User: A loop glutamate stands out in this site on the TNase-like domain of Staphylococcal nuclease domain-containing protein 1, from Schizosaccharomyces pombe. How does the starting nanobody meet it?

Target: RKLSVIIENVISGSRFRCFCPKENCYFMFACAGIRTPRTARNDQEKGEPFAEESLSLAKSLLQHDAQVEILSVDNNGCFLGDIYVNHDTNFALKLLSQGLAWCQGYASQSNVQYSQYHDTEAAAKEQKVGMWHD

Starting nanobody: EVQLVESGGGLVQPGGSLTLSCAASGFTFSIYIMAWYRQAPGKKRELVAYIMIRGSSGYMKSVKGRFTISRDNAKNSVYLQMNSLRAEDTAVYYCAAVSFELNALYWGQGTLVTVSS

The predicted pose of the binder on its target:
């Protein structure tokens, strides 16, 4: 079941703070099945390549409506699942197609959706987009 | 002072039913998202079901249609109705309370459910 949310904060290219008007509550949400590059933690570390590009794409969702489907909750209470924008565009696939994320995480091998994630990543690698430019 | 106390676990045959209860105290129950997790032997603790403050709920794939989460804010309690139980549902079940606004996460001590013929 999808929940309608407003994206209130962007923490990383794949991690958000959401407001659910129906529930009148906030929660932390992360895209399942992918990782985005990590930004620098302090002045003495470089962030991973394309961290700022991934973050910038995610920031385009700020203050916009989205729908989320919650698939799990991690041990720190962050919801994990899928986020949909612009009439059902899966945001994780958008990141993957631009070479701004890679497949990782807790996907069931029988889950057809994660097969599509792998195919999209492979196409991005073949076309050398984003982080795959070499 | 925060307490989550689970009850209702036990031994049940496959196809049977159990109702788990979690009584909460020491915090403002009505502003917390409540969840049930379970941990089978040798496995990680995993989310079973969650229920938000106004009743929106969700379930892990393997229990959808068999389990129902509910809450009673007047009794500071959350429940898990488990129907059509299977051997793979055997686990320690934990109640959890989460408030992202208050940056708080609390756990109960767990109640054992054993599904065996």
């Amino acid at each position: 079941r999808k929940l309608s949310v407003i994206i209130e904060n962007v923490i990383s290219g794949s991690r958000f703070r959401c407001f659910c008007p129906k529930e009148n509550c906030y929660f932390m949400f992360a895209c399942a099945g992918i990782r985005t590059p990590r930004t620098a933690r302090n002045d003495q570390e470089k962030g991973e390549p394309f961290a700022e590009e991934s973050l910038s794409l995610a920031k385009s969702l700020l203050q916009h409506d989205a729908q989320v489907e919650i698939l799990s909750v991690d041990n720190n209470g962050c919801f994990l699942g899928d986020i949909y924008v612009n009439h059902d565009t899966n945001f994780a696939l958008k990141l993957l197609s631009q070479g701004l994320a890679w497949c990782q995480g807790y996907a069931s091998q029988s889950n057809v959706q994660y097969s599509q994630y792998h195919d999209t990543e492979a196409a991005a690698k073949e076309q050398k987009v984003g982080m795959w430019h070499d | 002072e925060v307490q989550l106390v689970e009850s209702g676990g036990g031994l049940v045959q496959p196809g049977g039913s159990l109702t788990l209860s979690c009584a909460a105290s020491g915090f403002t129950f009505s502003i917390y998202i409540m969840a049930w997790y379970r941990q089978a032997p040798g496995k990680k603790r995993e989310l079973v079901a969650y229920i938000m403050i106004r009743g929106s709920s969700g379930y892990m794939k393997s229990v959808k249609g068999r389990f129902t989460i509910s809450r009673d804010n007047a009794k500071n309690s959350v429940y898990l109705q488990m129907n059509s139980l299977r051997a793979e549902d055997t686990a320690v079940y934990y109640c959890a309370a989460v408030s992202f606004e208050l940056n708080a996460l609390y756990w109960g001590q767990g109640t054992l459910v054993t599904v065996s013929s």

Advisor: The binder's CDR2 loop gathers around that residue, Glu23, while its Phe100 in CDR3 rests on target Tyr26, Phe27, Met28 and Gly77. Numbering is sequential along each chain, without an antibody scheme. All structures and binding effects here are computed, not measured.

User: Can Leu105Tyr be regarded as beneficial for engaging the target?

Advisor: No, it is predicted to be slightly detrimental. In CDR3, leucine only grazes target Asn75, whereas tyrosine lies against it and hydrogen bonds to its backbone. Binder Phe100 trades target Tyr26 for Phe79, but the contacts don't clearly explain the dip. The start remains the working design.

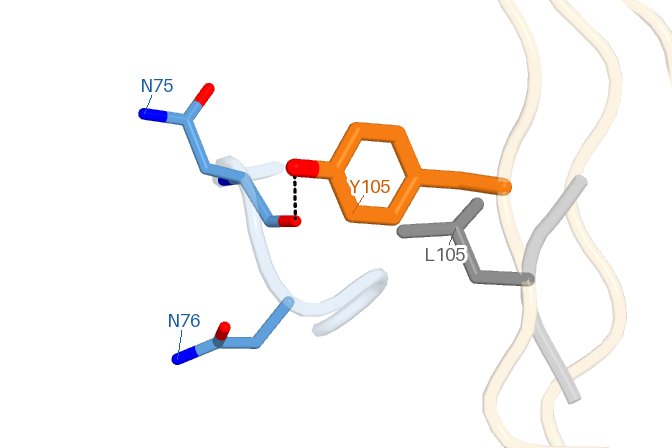
Leu105Tyr beside target Asn75 and Asn76, with the old side chain gray, the new one orange and target residues blue. These views use one predicted model apiece and draw its polar contacts as dashes; the discussion ignores those that don't recur across predictions.

User: Rate Arg54Gly: helps, hurts, or neutral?

Advisor: It hurts badly in the prediction. This CDR2 arginine leans on target Glu23 and bonds to it through its own backbone. With glycine, the candidate has no reliable placement, perhaps because the loop loses packing and gains flexibility.

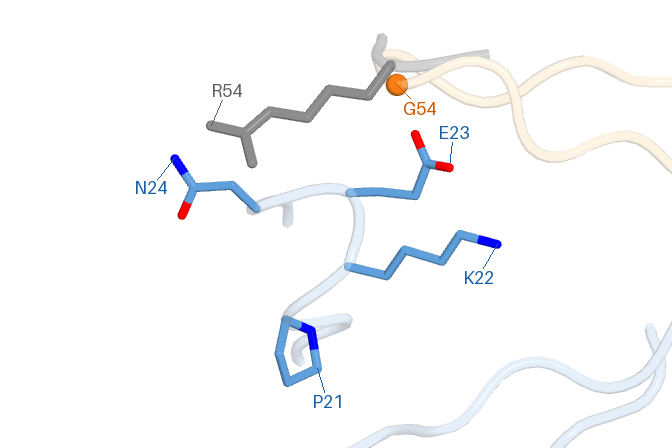
Arg54Gly with target Pro21, Lys22, Glu23 and Asn24.

User: Does binding get worse or better with Leu105His?

Advisor: Most likely neither. Leucine brushes target Asn75, and histidine brushes Asp74 and Gly77 as well. Exchanging one marginal contact for others seems to matter little, and leucine stays.

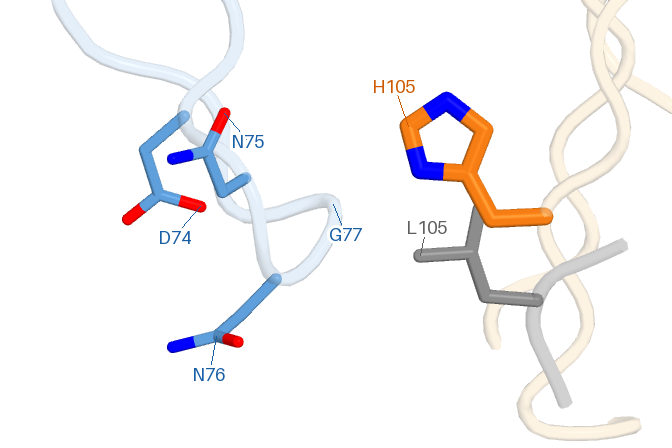
Leu105His with target Asp74, Asn75, Asn76 and Gly77.

User: What would you expect Arg54Asn to do to binding strength?

Advisor: Probably weaken it. Arginine's contact with target Glu23 gives way to a complex too uncertain to interpret. Asparagine lacks glycine's flexibility, so lost bulk may be the common cause.

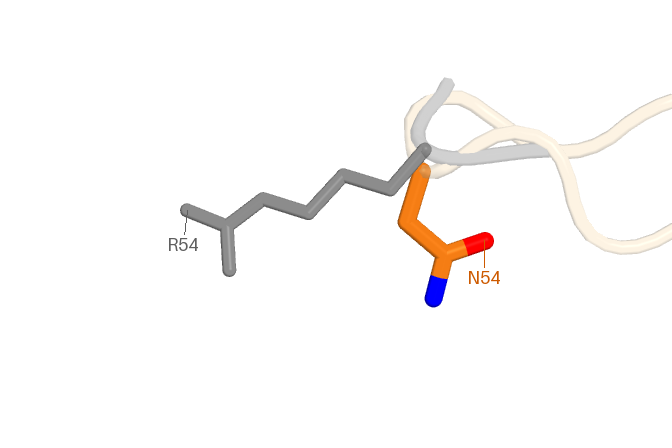
Arg54Asn, with the old binder laid onto the new pose and no target residues drawn.

User: Does Val98Ser retain, exceed or fall short of the working design's binding?

Advisor: It is predicted to fall short. Either residue at this CDR3 position only skims target Gly77, but with serine, binder Phe100 leaves target Tyr26 and Phe27. Valine may support the loop's shape, and a new salt bridge from binder Glu101 to target Arg17 apparently doesn't compensate.

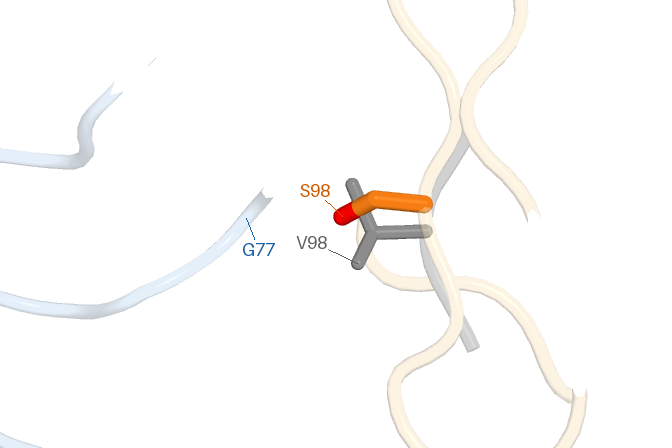
Val98Ser with target Gly77.

User: Assess whether Arg54Tyr damages binding.

Advisor: It doesn't; computed binding is stable. Tyrosine keeps both the packing and the backbone hydrogen bond with target Glu23, suggesting that size matters more here than positive charge. The working design is still the start.

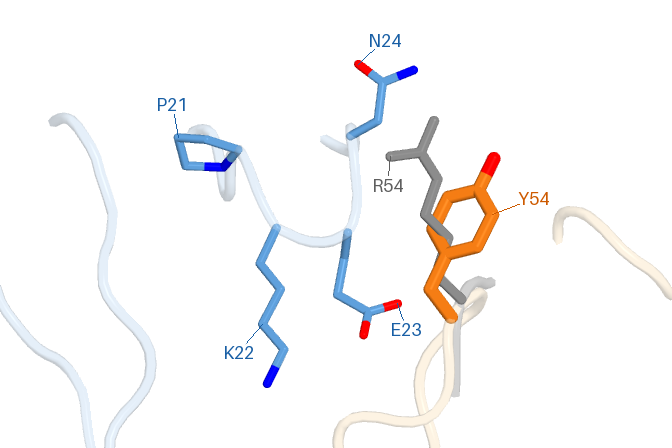
Arg54Tyr with target Pro21, Lys22, Glu23 and Asn24.

User: Is Phe100Tyr beneficial for engaging the target?

Advisor: Yes, it is predicted to be beneficial. The ring stays on target Tyr26, Phe27 and Met28, leaves Gly77, and gains packing and a hydrogen bond with Arg17. The added hydroxyl plausibly suits the polar edge of this hydrophobic patch. Binder Ala104 also forms a backbone-to-backbone bond with target Asn76. This candidate becomes the working design.

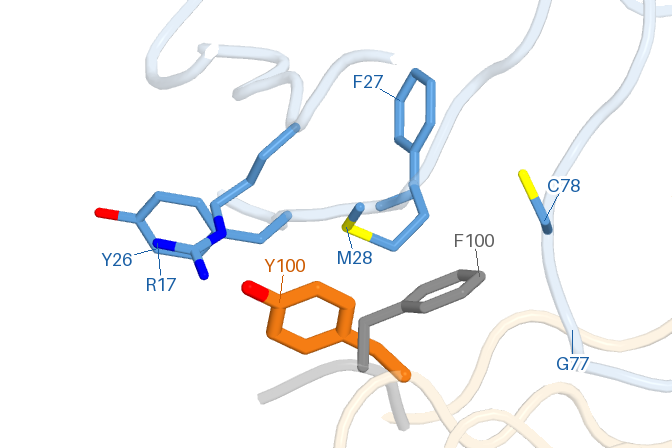
Phe100Tyr with target Arg17, Tyr26, Phe27 and Met28.

User: Does Ile53His help, hurt or make no difference?

Advisor: It hurts modelled binding. In CDR2, histidine keeps isoleucine's contact with target Cys25 and its backbone bond to Glu23. However, binder Tyr100 and Ala104 lose their bonds to target Arg17 and Asn76, so the polar ring may shift how the binder sits.

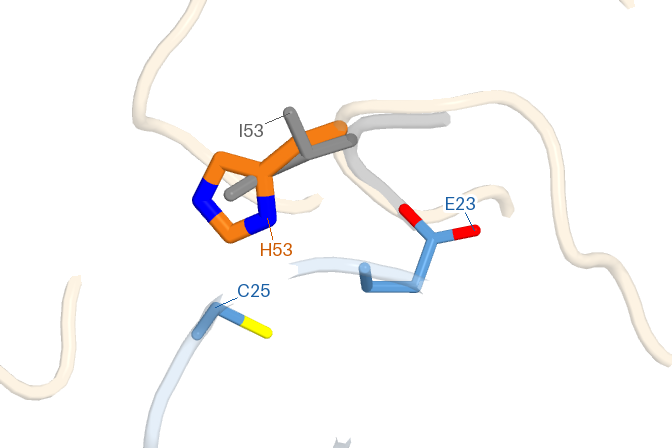
Ile53His with target Glu23 and Cys25.

User: With binder Tyr100 in place, is binding worse or better with Leu105His?

Advisor: Worse, most likely. Leucine now rests against target Val73, and histidine exchanges that nonpolar contact for packing on Asn75 and a bond to its backbone. Binder Val98 also loses target Phe79. The formerly neutral mutation may cost more because leucine now has a contact worth keeping.

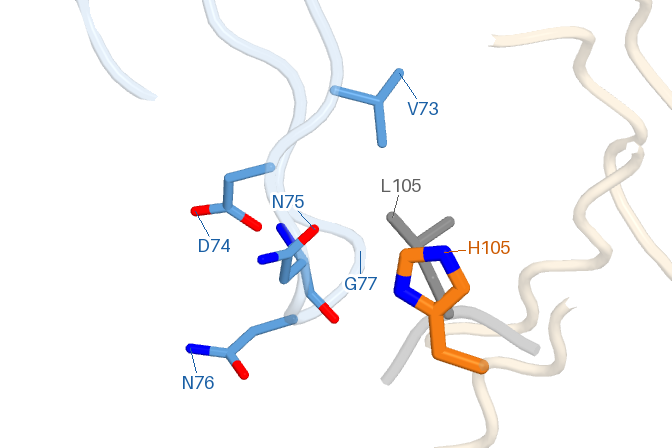
Leu105His with target Val73, Asp74, Asn75 and Asn76.

User: What, if anything, should Asn103Gly do to binding strength?

Advisor: Probably weaken it. This CDR3 asparagine lightly touches target Met28 and the stretch from Asn75 to Gly77, and glycine keeps only the latter. Binder Tyr100 also loses its bond to target Arg17, which could reflect a looser loop.

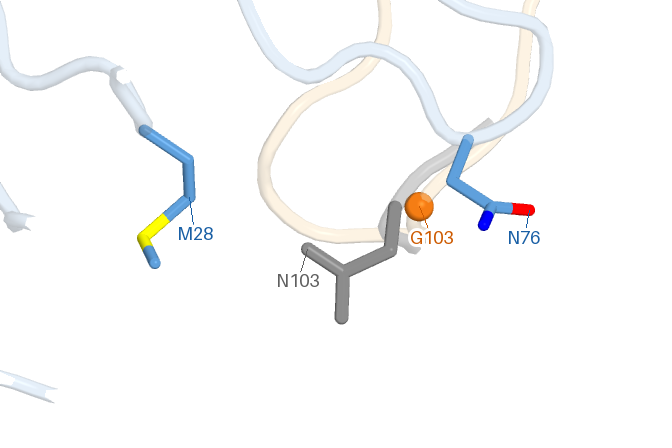
Asn103Gly with target Met28 and Asn76.

User: Does Ser56Tyr match, exceed or fall short of the working design?

Advisor: It far exceeds it in predicted binding and is carried forward. This CDR2 position gives up serine's side-chain hydrogen bond to target Glu23 but keeps the backbone bond and packing. Tyrosine also reaches target Leu3 and bonds to the backbone of Arg1. Covering that extra surface probably explains the gain, which comes even though binder Tyr100 loses its bond to target Arg17 and its contact with Met28.

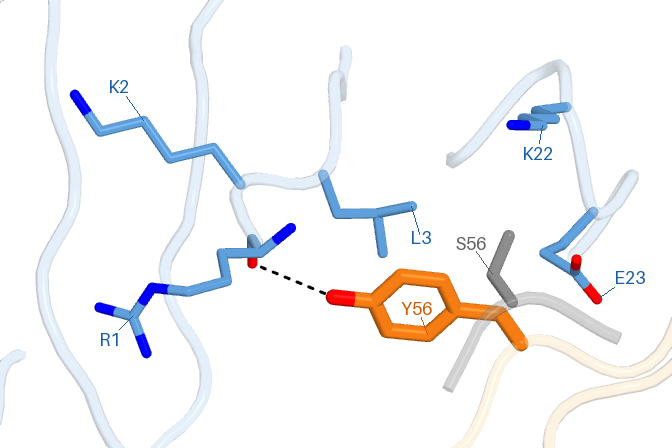
Ser56Tyr with target Arg1, Leu3, Lys22 and Glu23.

User: Does Ile53Pro damage binding?

Advisor: It doesn't; predicted binding improves slightly. Proline stays against target Cys25 but, having no backbone NH, gives up isoleucine's bond to Glu23. Its ring may compensate by holding CDR2 in a suitable shape. The working design takes on this mutation.

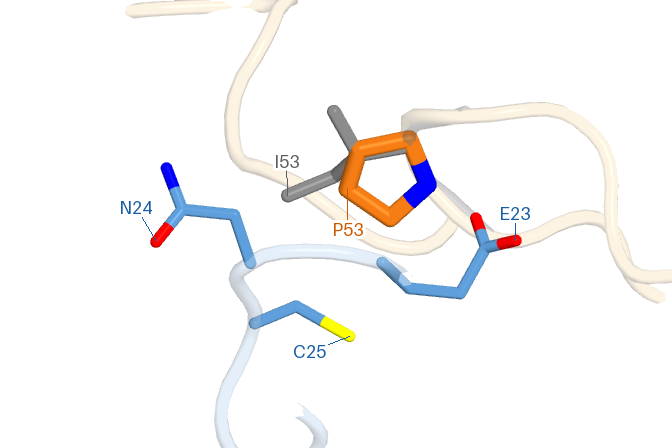
Ile53Pro with target Glu23, Asn24 and Cys25.

User: Can the reversal Tyr56Ser be regarded as beneficial?

Advisor: No, it is computed to be strongly detrimental. Serine recovers its side-chain bond to target Glu23 but loses tyrosine's packing against Arg1 and Leu3. This supports the idea that the ring's coverage outweighs that bond, and tyrosine stays.

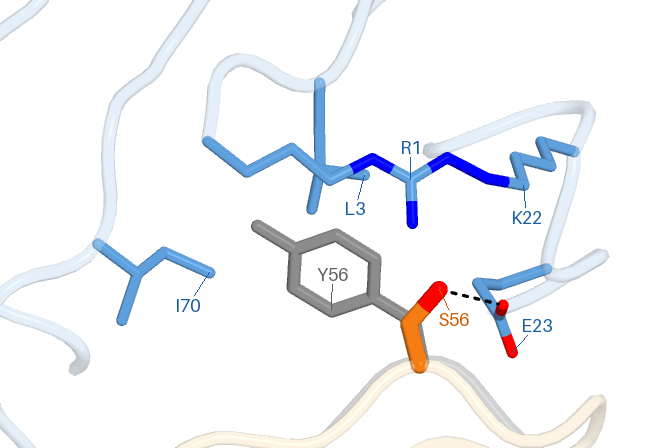
Tyr56Ser with target Arg1, Leu3, Glu23 and Ile70.

User: Rate Arg54Asn in the current working design: helps, hurts, or neutral?

Advisor: Neutral, by prediction. Asparagine reproduces arginine's contacts with target Glu23 and its bond to the backbone of Lys22. The mutations adopted since the earlier asparagine candidate may secure the interface enough to tolerate a shorter side chain. Arginine is kept.

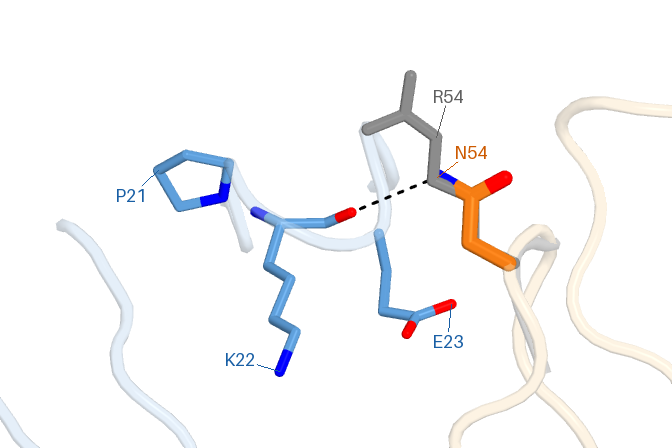
Arg54Asn with target Pro21, Lys22 and Glu23.

User: Is binding worse or better with Arg54His?

Advisor: Most likely neither. Histidine keeps the packing and backbone bond with target Glu23 but drops the bond to Lys22, which therefore looks dispensable. The working design is unchanged.

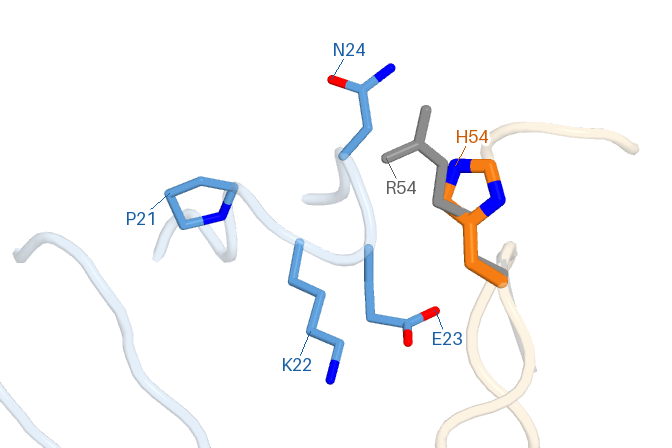
Arg54His with target Pro21, Lys22, Glu23 and Asn24.

User: What would you expect Asn103Leu to do to binding?

Advisor: Probably nothing. Leucine settles against target Met28, which asparagine only grazes, but binder Met52 loses target Phe79, and binder Arg45 and Ser57 lose backbone bonds to the target. These changes may cancel, and asparagine stays.

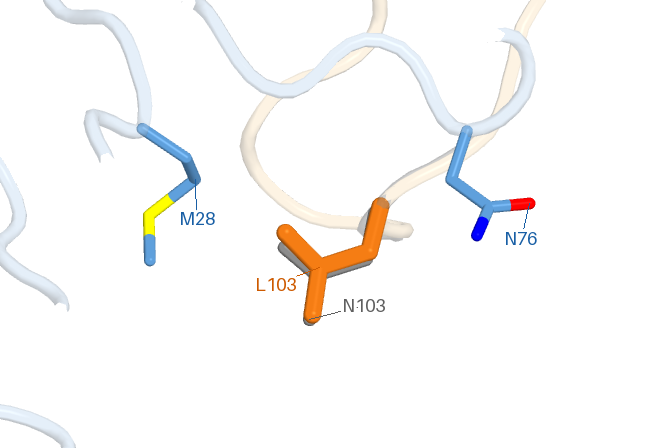
Asn103Leu with target Met28 and Asn76.

User: Does Val98Pro retain, exceed or fall short of the working design's binding?

Advisor: It is expected to fall short. Proline keeps valine's contact with target Gly77 and adds Phe79. Yet the binder's framework residues Tyr37 and Arg45 lose their bonds to target Asp74 and Asn75. As with serine, replacing this valine seems to disturb contacts elsewhere.

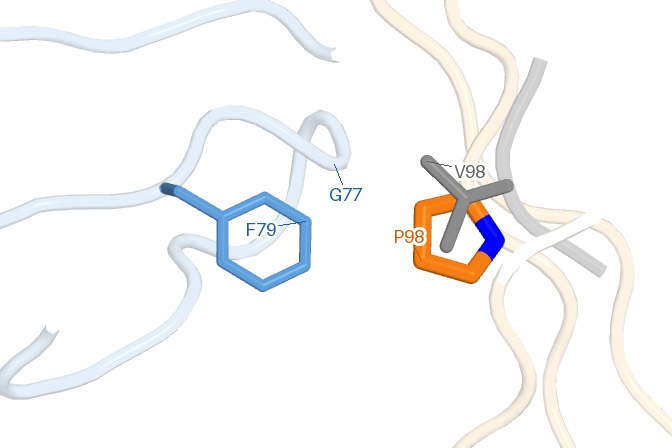
Val98Pro with target Gly77 and Phe79.

User: Assess whether Arg54Gly damages binding in this working design.

Advisor: It doesn't; modelled binding is stable. Glycine loses arginine's packing on target Glu23 and its bond to Lys22, while the backbone bond to Glu23 survives. The backbone now appears sufficient, though no candidate isolates which adopted mutation brings this tolerance. With no gain, arginine remains.

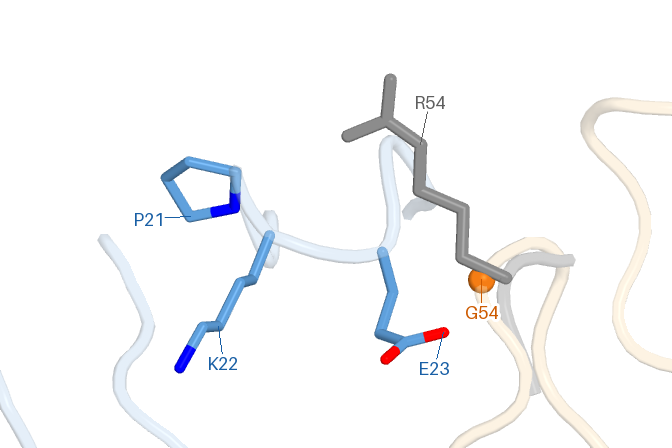
Arg54Gly with target Pro21, Lys22 and Glu23.

User: Which candidate ranks best overall?

Advisor: Ile53Pro/Ser56Tyr/Phe100Tyr, which has a confidently modelled interface and is predicted to bind far better than the start.

Its sequence: EVQLVESGGGLVQPGGSLTLSCAASGFTFSIYIMAWYRQAPGKKRELVAYIMPRGYSGYMKSVKGRFTISRDNAKNSVYLQMNSLRAEDTAVYYCAAVSYELNALYWGQGTLVTVSS

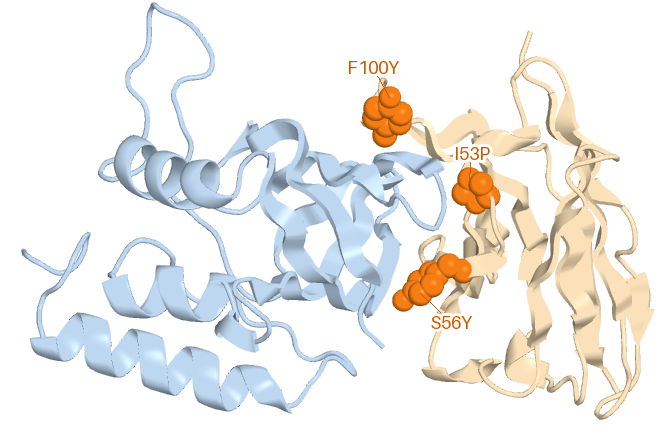
The whole complex, with the target pale blue, the binder pale orange and the Ile53Pro/Ser56Tyr/Phe100Tyr side chains as orange spheres.

User: What does this target want from a binder?

Advisor: The predictions favor a CDR2 backbone that hydrogen bonds to target Glu23, with binder Ile33, Leu47, Tyr50 and Met52 covering the neighboring strands. The strongest gain comes from tyrosine at binder position 56, spanning target Arg1, Leu3 and Glu23. Tyrosine is also preferred at binder position 100, against target Arg17, Tyr26 and Phe27. Binder position 53 suits a nonpolar residue against target Cys25, with proline slightly ahead of isoleucine.

Elsewhere in the binder, they favor keeping Val98 and Leu105, and avoiding histidine at 53, serine at 56 and glycine at 103. Position 54 seems to need bulk in the starting context, but accepts even glycine once the favored residues are in place. An added hydrogen bond is no guarantee of better predicted binding, especially when it comes at the expense of packing.